Designing a nanobody against the Doc toxin

An aspartate on one of the target's helices stood out at this site, a charged residue right beside a hydrophobic patch. The target was the death on curing protein, or Doc toxin, from Gemmataceae, and the binder was a nanobody.

Target sequence: MMSLPVILRSAADADIQAAYDEFEQAQAGLGNRFVARVREMLERIEAMPDMYGKVWQDVRAARLRKFRQVVYYVVFADRVEVLAVLHGSQDASVWQSRA

Starting nanobody: EVQLVESGGGVVQPGGSLRLSCAASGFSLDKYSMSWVRQAPGKGPEWVSSITGFMELTYYADSVKGRFTISRDNSKNTLYLQMNSLRPEDTALYYCAREKGGYPGKYDKSSQGTLVTVSS

Computed backbone of the complex, before any changes:
Amino acid sequence: MMSLPVILRSAADADIQAAYDEFEQAQAGLGNRFVARVREMLERIEAMPDMYGKVWQDVRAARLRKFRQVVYYVVFADRVEVLAVLHGSQDASVWQSRA
Amino acid sequence: EVQLVESGGGVVQPGGSLRLSCAASGFSLDKYSMSWVRQAPGKGPEWVSSITGFMELTYYADSVKGRFTISRDNSKNTLYLQMNSLRPEDTALYYCAREKGGYPGKYDKSSQGTLVTVSS
């Protein structure tokens, strides 16, 4: 089985909202483009959960196109859970504590 | 004070439809993932569906996919579950719950529940 449903944890949803707000403060419409890239990545992960490599224990990382944010996720037998959506330079302990 | 008050349960025939509502107060639905959970007599809780706060991504248990639709109306701060093509095995107490910490199955608030009975 290659396709798995992707569950966005509330903390990851909050990460996306925070980034959206910052991008909209910087430039109107930039937050919407960011969200579009997130949706595209979640669809790609759903279709091919193993596409992106592990970066720590079972946590995988997929960097968004045109943005520095990274989607951190774990693949379980019946689902994918997205733990975090954070700037790639952010301290790894933030998303590691969520695993 | 955070409150979740659900309504819309009742008795329907197999193949029928019901719409459940869950009115939230004390917090905004667009800030939290919300779930519908059901519990059939003599069984443990079963997750049914969820919607995320900001992204509004929707998720469904395999047993209800294609028949149930979760939605919300932010202007009314109300969560909904549209249940179509109901079957006797959908009979349960249904409640809405606010997810805590972003983990499935962890809830910090739940409604008391509304009974749905699917019977000839």
């Amino acid at each position: 089985m290659m396709s798995l449903p992707v569950i966005l944890r509330s903390a990851a949803d909050a990460d996306i909202q925070a980034a959206y707000d910052e991008f909209e403060q910087a430039q109107a419409g930039l937050g919407n483009r960011f969200v579009a890239r997130v949706r595209e990545m979640l669809e790609r992960i759903e279709a091919m959960p193993d596409m992106y490599g592990k970066v720590w224990q079972d946590v995988r990382a997929a960097r968004l196109r045109k943005f520095r944010q990274v989607v951190y996720y774990v693949v379980f037998a019946d689902r994918v859970e997205v733990l975090a959506v954070l700037h790639g330079s952010q301290d790894a302990s933030v998303w590691q504590s969520r695993a | 004070e955070v409150q979740l008050v659900e309504s819309g349960g009742g008795v329907v025939q197999p193949g029928g439809s019901l719409r459940l509502s869950c009115a939230a107060s004390g917090f905004s639905l667009d800030k939290y993932s919300m779930s519908w959970v059901r519990q059939a007599p003599g069984k443990g809780p079963e997750w049914v569906s969820s919607i995320t706060g900001f992204m509004e991504l929707t998720y469904y248990a395999d047993s209800v996919k294609g028949r149930f639709t979760i939605s919300r109306d932010n202007s009314k701060n109300t969560l909904y579950l549209q249940m179509n093509s109901l079957r006797p095995e959908d009979t349960a107490l249904y409640y809405c719950a606010r997810e805590k910490g972003g983990y499935p199955g962890k809830y910090d608030k739940s409604s008391q529940g509304t009974l749905v009975t699917v019977s000839s």

That aspartate was D13, and it hydrogen-bonded to the backbone of binder F54 and M55, whose side chains covered the patch. Binder L57, Y59 and Y103 lay along the target's V6 to R9 stretch. Numbering is sequential along each chain, with no antibody scheme. All structures and binding outcomes here were computed, not measured.

Trial 1. Following T52Y, in the nanobody's second binding loop, the complex showed far weaker predicted binding. The threonine had only brushed target L8 and D13, whereas the tyrosine lay against I7. The ring was probably too bulky for this spot, and the starting design remained the baseline.

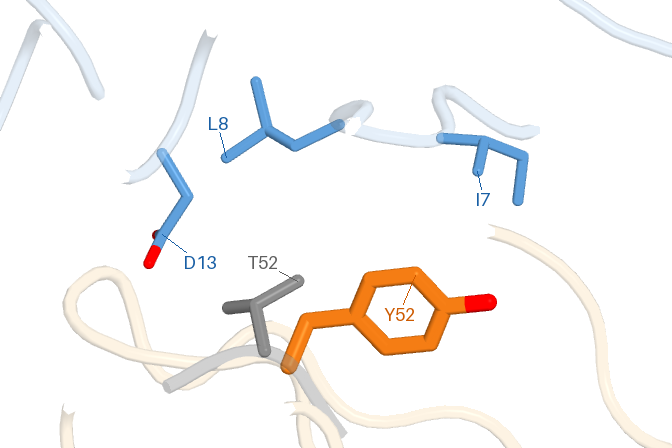
T52Y near target I7, L8 and D13, with the old side chain gray, the new one orange and target residues blue. In every panel, a dashed line is a polar contact in that particular model; only those that persist from model to model count as bonds in the text.

Trial 2. Where S33R and L57E were made, predicted affinity slipped. The first-loop arginine formed a salt bridge with target D13 and a hydrogen bond to the L8 backbone, while the glutamate gave up leucine's packing against L8. The binder shifted and, despite gains elsewhere, its F54 and M55 lost their backbone bonds to D13. Neither swap was kept.

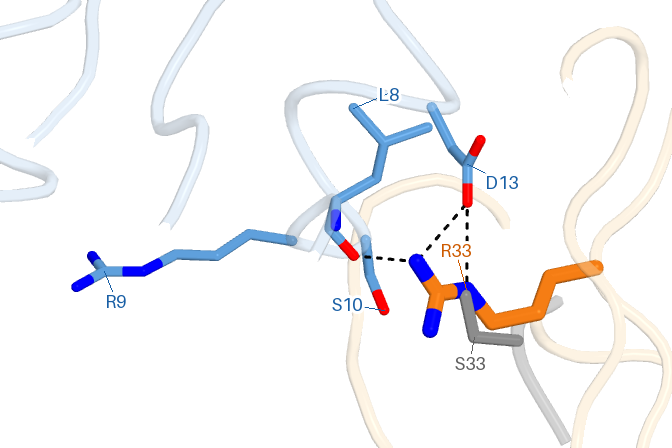
S33R beside target L8, R9, S10 and D13.

Trial 3. When the binder carried M55N, its computed affinity fell sharply. The methionine had nestled among target L8, I16, V35, V38 and R39, and with asparagine the binder could not be placed reliably. A short polar side chain presumably suited this greasy surface poorly.

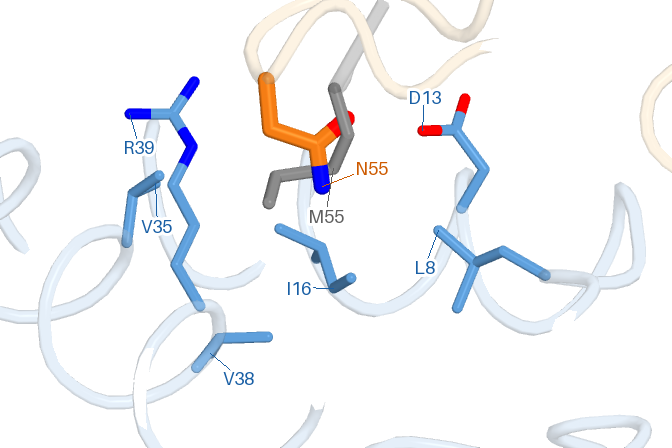
M55N among target L8, I16, V35, V38 and R39.

Trial 4. Introducing M55L and Y103S left predicted affinity about unchanged, so the baseline stood. Leucine kept the backbone bonds to target D13 and R39 but packed against only L8 and I16, and serine lost the tyrosine's contact with target R9. Apparently another aliphatic residue could serve at position 55.

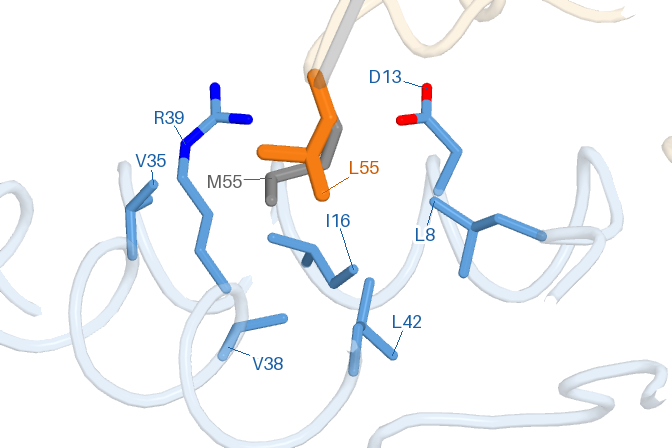
M55L with target L8, D13, I16 and R39.

Trial 5. Following F54T, modelled binding was severely impaired, and no dependable pose emerged. The phenylalanine had rested on target I16, Q17, Y20 and V35, a helical surface that threonine was probably too small and polar to cover.

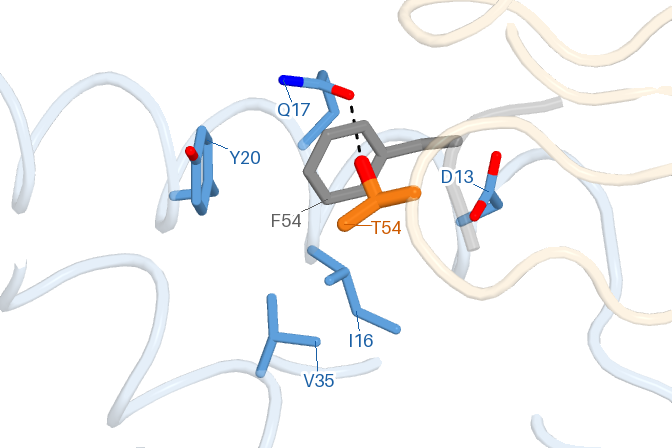
F54T facing target I16, Q17, Y20 and V35.

Trial 6. Where G101A was made, in the third binding loop, predicted affinity climbed, and this design became the baseline. Both residues merely grazed target S10, so the contacts did not explain the gain. Alanine may have steadied the loop by restricting its backbone.

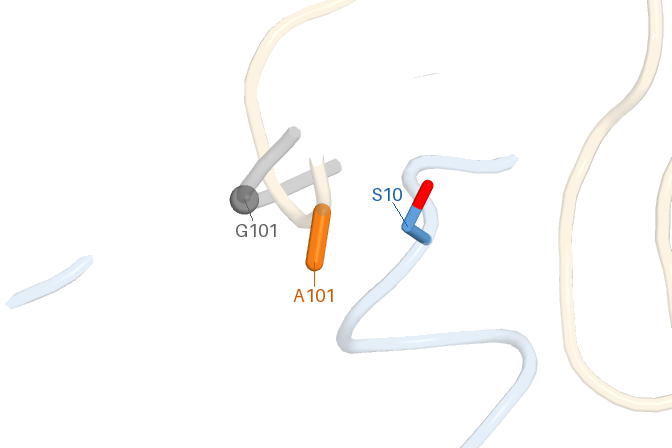
G101A next to target S10.

Trial 7. When the binder carried F54W and M55Y, its expected affinity fell steeply, and its placement became uncertain. The larger aromatics may have overfilled the patch around target I16 and V35 that the original pair had shared, though neither swap could be blamed alone.

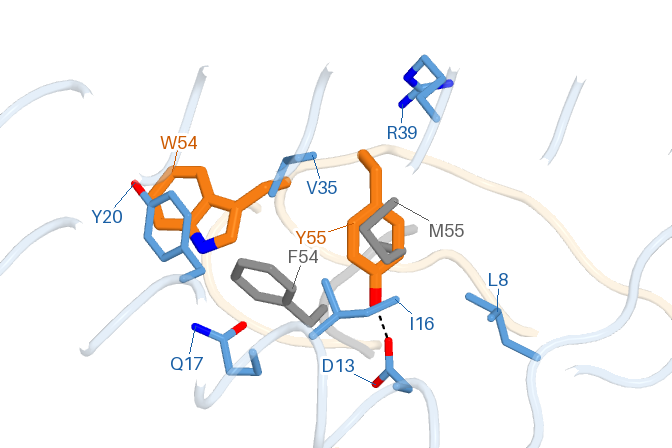
F54W and M55Y with target L8, I16, Y20, V35 and R39.

Trial 8. Introducing G102M and P104F increased predicted affinity, and both joined the baseline. These third-loop positions had made little contact. Now M102 leaned on target R98 and made a backbone hydrogen bond to R9, while F104 met target I7. Binder S33 and T52 also engaged target S10 and D13, respectively. The pair probably helped by broadening the interface.

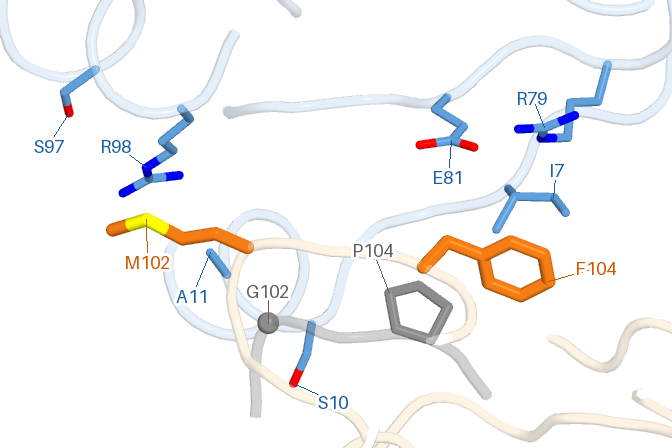
G102M and P104F near target I7, E81, S97 and R98.

Trial 9. Following Y32G and G53I, the complex showed impaired predicted binding. Binder position 32 still skimmed target S10, and position 53 kept its backbone bond to D13, leaving no explanation in the contacts. Either swap might have disturbed the shape of its loop.

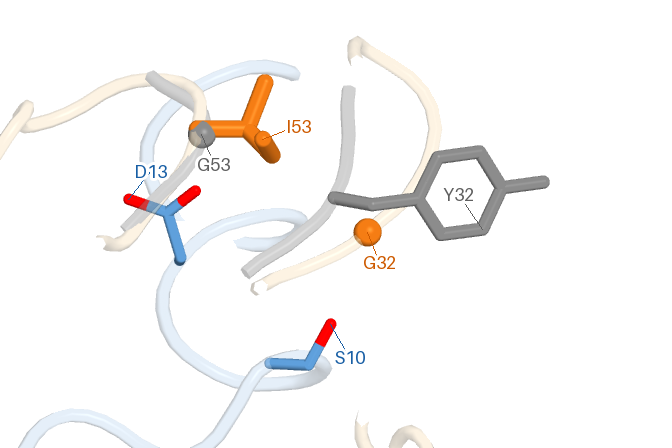
Y32G and G53I near target S10 and D13.

Trial 10. Where S33D and E99Y were made, computed affinity dropped a long way. Like serine, D33 hydrogen-bonded to target S10, but it put a negative charge beside D13. The pose moved, and the binder lost T52's packing and G53's bond at D13, along with a backbone bond from A101 to target A11. Repulsion seemed a likely cause, although position 99, without steady contact in either form, could have acted indirectly.

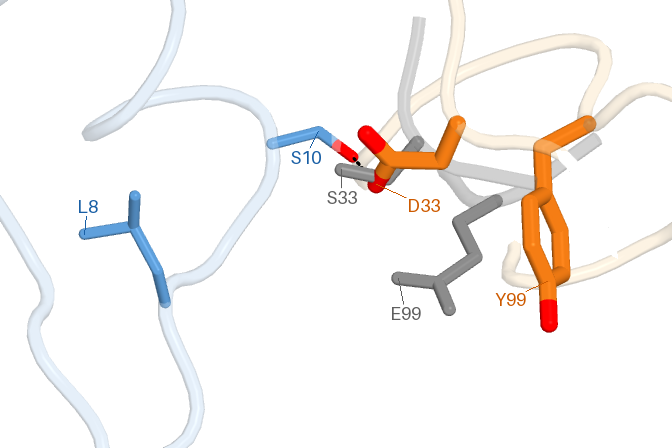
S33D and E99Y with target L8 and S10.

Trial 11. When the binder carried T52M and F104Y, its predicted affinity fell heavily. Methionine lay against target L8 instead of D13, and binder S33 no longer packed against S10. Tyrosine kept target I7 and added R79 and E81, and binder Y59 gained a bond to the V6 backbone. New contacts evidently did not guarantee a better fit.

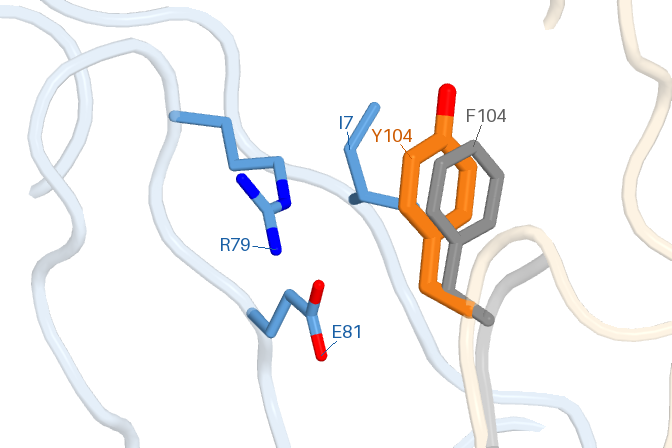
F104Y beside target I7, R79 and E81.

Trial 12. Introducing T52N and M102W increased modelled affinity, and both were carried forward. Asparagine stayed against target D13 while adding packing and a hydrogen bond at L8, whose backbone offered a natural partner for an amide. Tryptophan kept the bond to target R9 and spread across S97 as well as R98. Either or both could have outweighed binder A101's lost packing against A11.

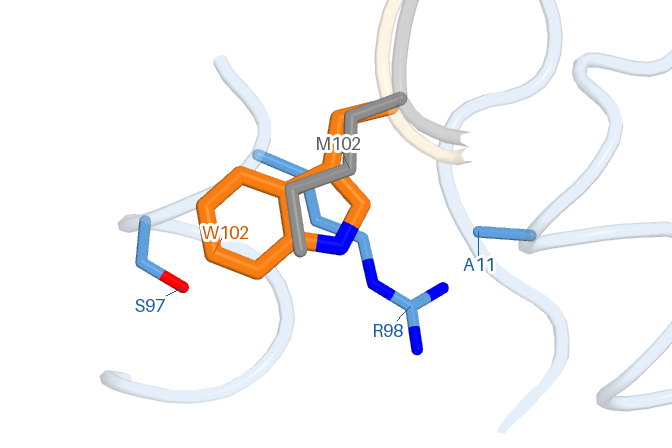
M102W with target A11, S97 and R98.

Trial 13. Following G53R, predicted binding was badly impaired, with no trustworthy pose. Glycine's backbone had bonded to target D13. Arginine offered a complementary charge, but this part of the loop may have needed glycine's small size or flexibility.

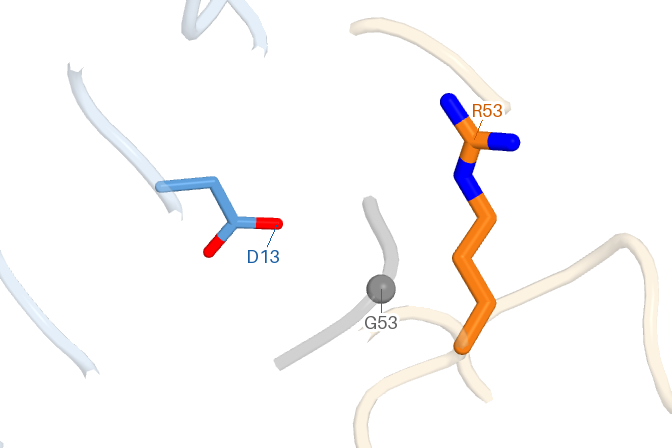
G53R next to target D13.

Trial 14. Where F104K was made, expected affinity plunged. The ring had rested against target I7 and E81, whereas lysine found no lasting partner, even with that glutamate nearby. Binder S33 and W102 also lost their backbone bonds to target S10 and R9, suggesting that the ring helped seat the wider interface.

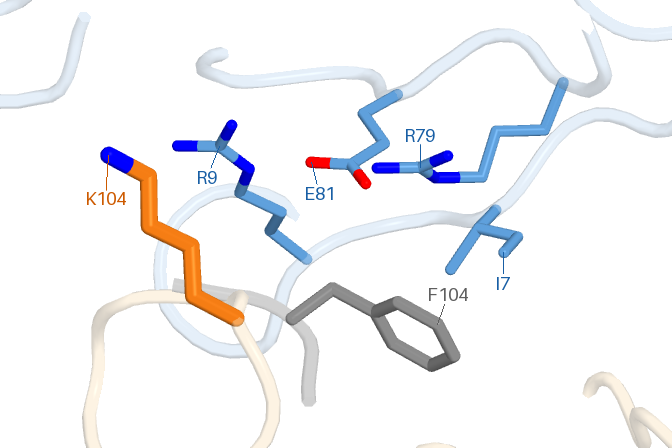
F104K near target I7, R9, R79 and E81.

Trial 15. When the binder carried D30L and Y59I, its computed affinity fell far below the baseline, and no reliable pose was found. D30 had scarcely reached target Q17, but Y59 had lain against I7 and bonded to the L8 backbone. Losing the tyrosine's ring and hydroxyl was a plausible cause, though it was not tested alone.

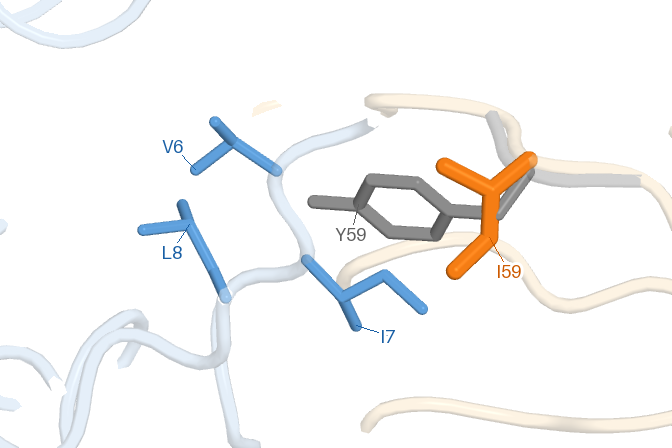
Y59I, laid onto the earlier design's pose, beside target V6, I7 and L8.

Trial 16. Introducing S33Y greatly decreased predicted affinity. Serine had held target S10, whereas tyrosine packed and hydrogen-bonded at L8. The pose shifted, and binder N52 lost its hold on L8 and D13, as though the ring had crowded it out.

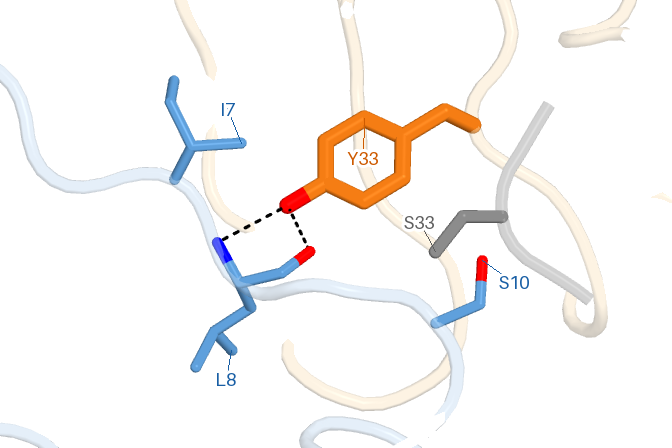
S33Y near target I7, L8 and S10.

Trial 17. Following A101T, the complex showed much poorer modelled binding. The backbone bond to target A11 survived, while binder W102 lost its contact with S97. That modest change hardly explained so large a drop, but the branched side chain may have been too big here.

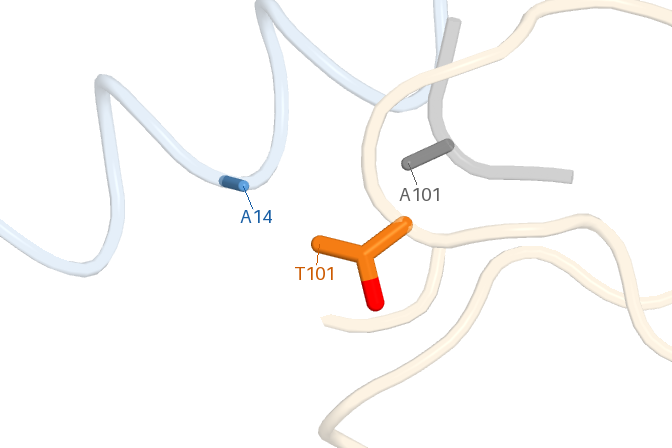
A101T near target A14, with the old binder laid onto the new pose.

Trial 18. Where D30G and S33D were made, predicted affinity sank steeply, and the binder had no convincing placement. Serine had fitted against target S10, and aspartate may again have been repelled by D13. A contribution from position 30, at the interface's rim, could not be excluded.

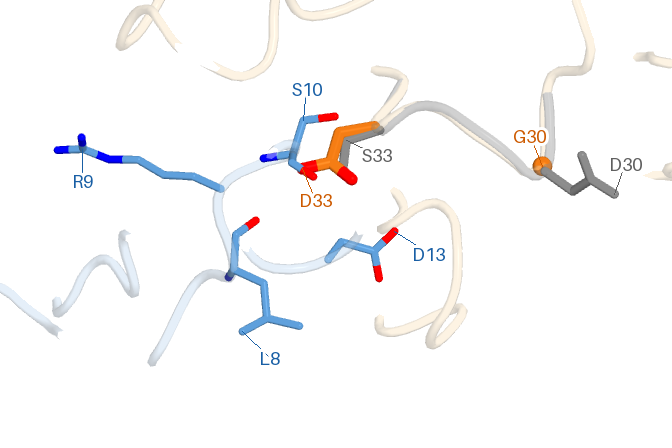
D30G and S33D, laid onto the earlier design's pose, with target L8, R9, S10 and D13.

The best design overall came from trial 12. It carried T52N, G101A, G102W and P104F, and was predicted to bind far better than the starting nanobody.

Final nanobody: EVQLVESGGGVVQPGGSLRLSCAASGFSLDKYSMSWVRQAPGKGPEWVSSINGFMELTYYADSVKGRFTISRDNSKNTLYLQMNSLRPEDTALYYCAREKAWYFGKYDKSSQGTLVTVSS

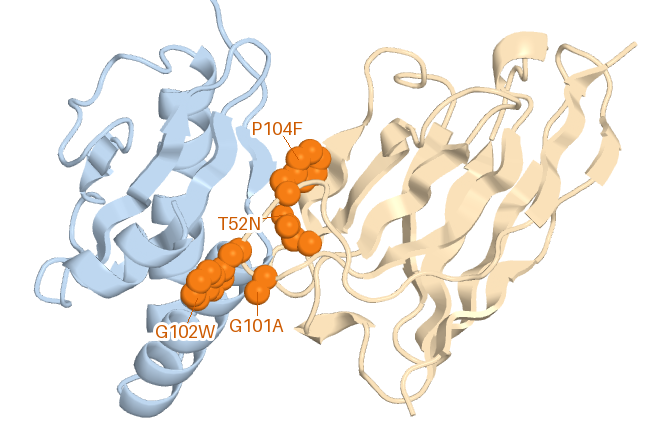
The whole final complex, with the target pale blue, the binder pale orange and side chains that differ from the start as orange spheres.

So what did this target want from a binder? The predictions favored a hydrophobic center, with phenylalanine at binder position 54 and methionine, or perhaps leucine, at 55, covering the patch around target L8, I16 and V35. Target D13 was held by the backbone of binder G53, F54 and M55. Alongside, they favored compact polar residues at 33 and 52, with L57 and Y59 lining the target's strand. In the third loop they preferred alanine at 101, a broad side chain such as tryptophan at 102 against target S97 and R98, and phenylalanine at 104 against I7.

The predictions disfavored bulky rings at binder positions 33 and 52, small polar residues at 54 and 55, and threonine at 101. Paired swaps also cautioned against an acid at 33 and against enlarging 54 and 55 together. Even positive charges placed near target D13 or E81 came with weaker predicted binding, which suggested that close fit and backbone hydrogen bonds mattered more here than matching charges.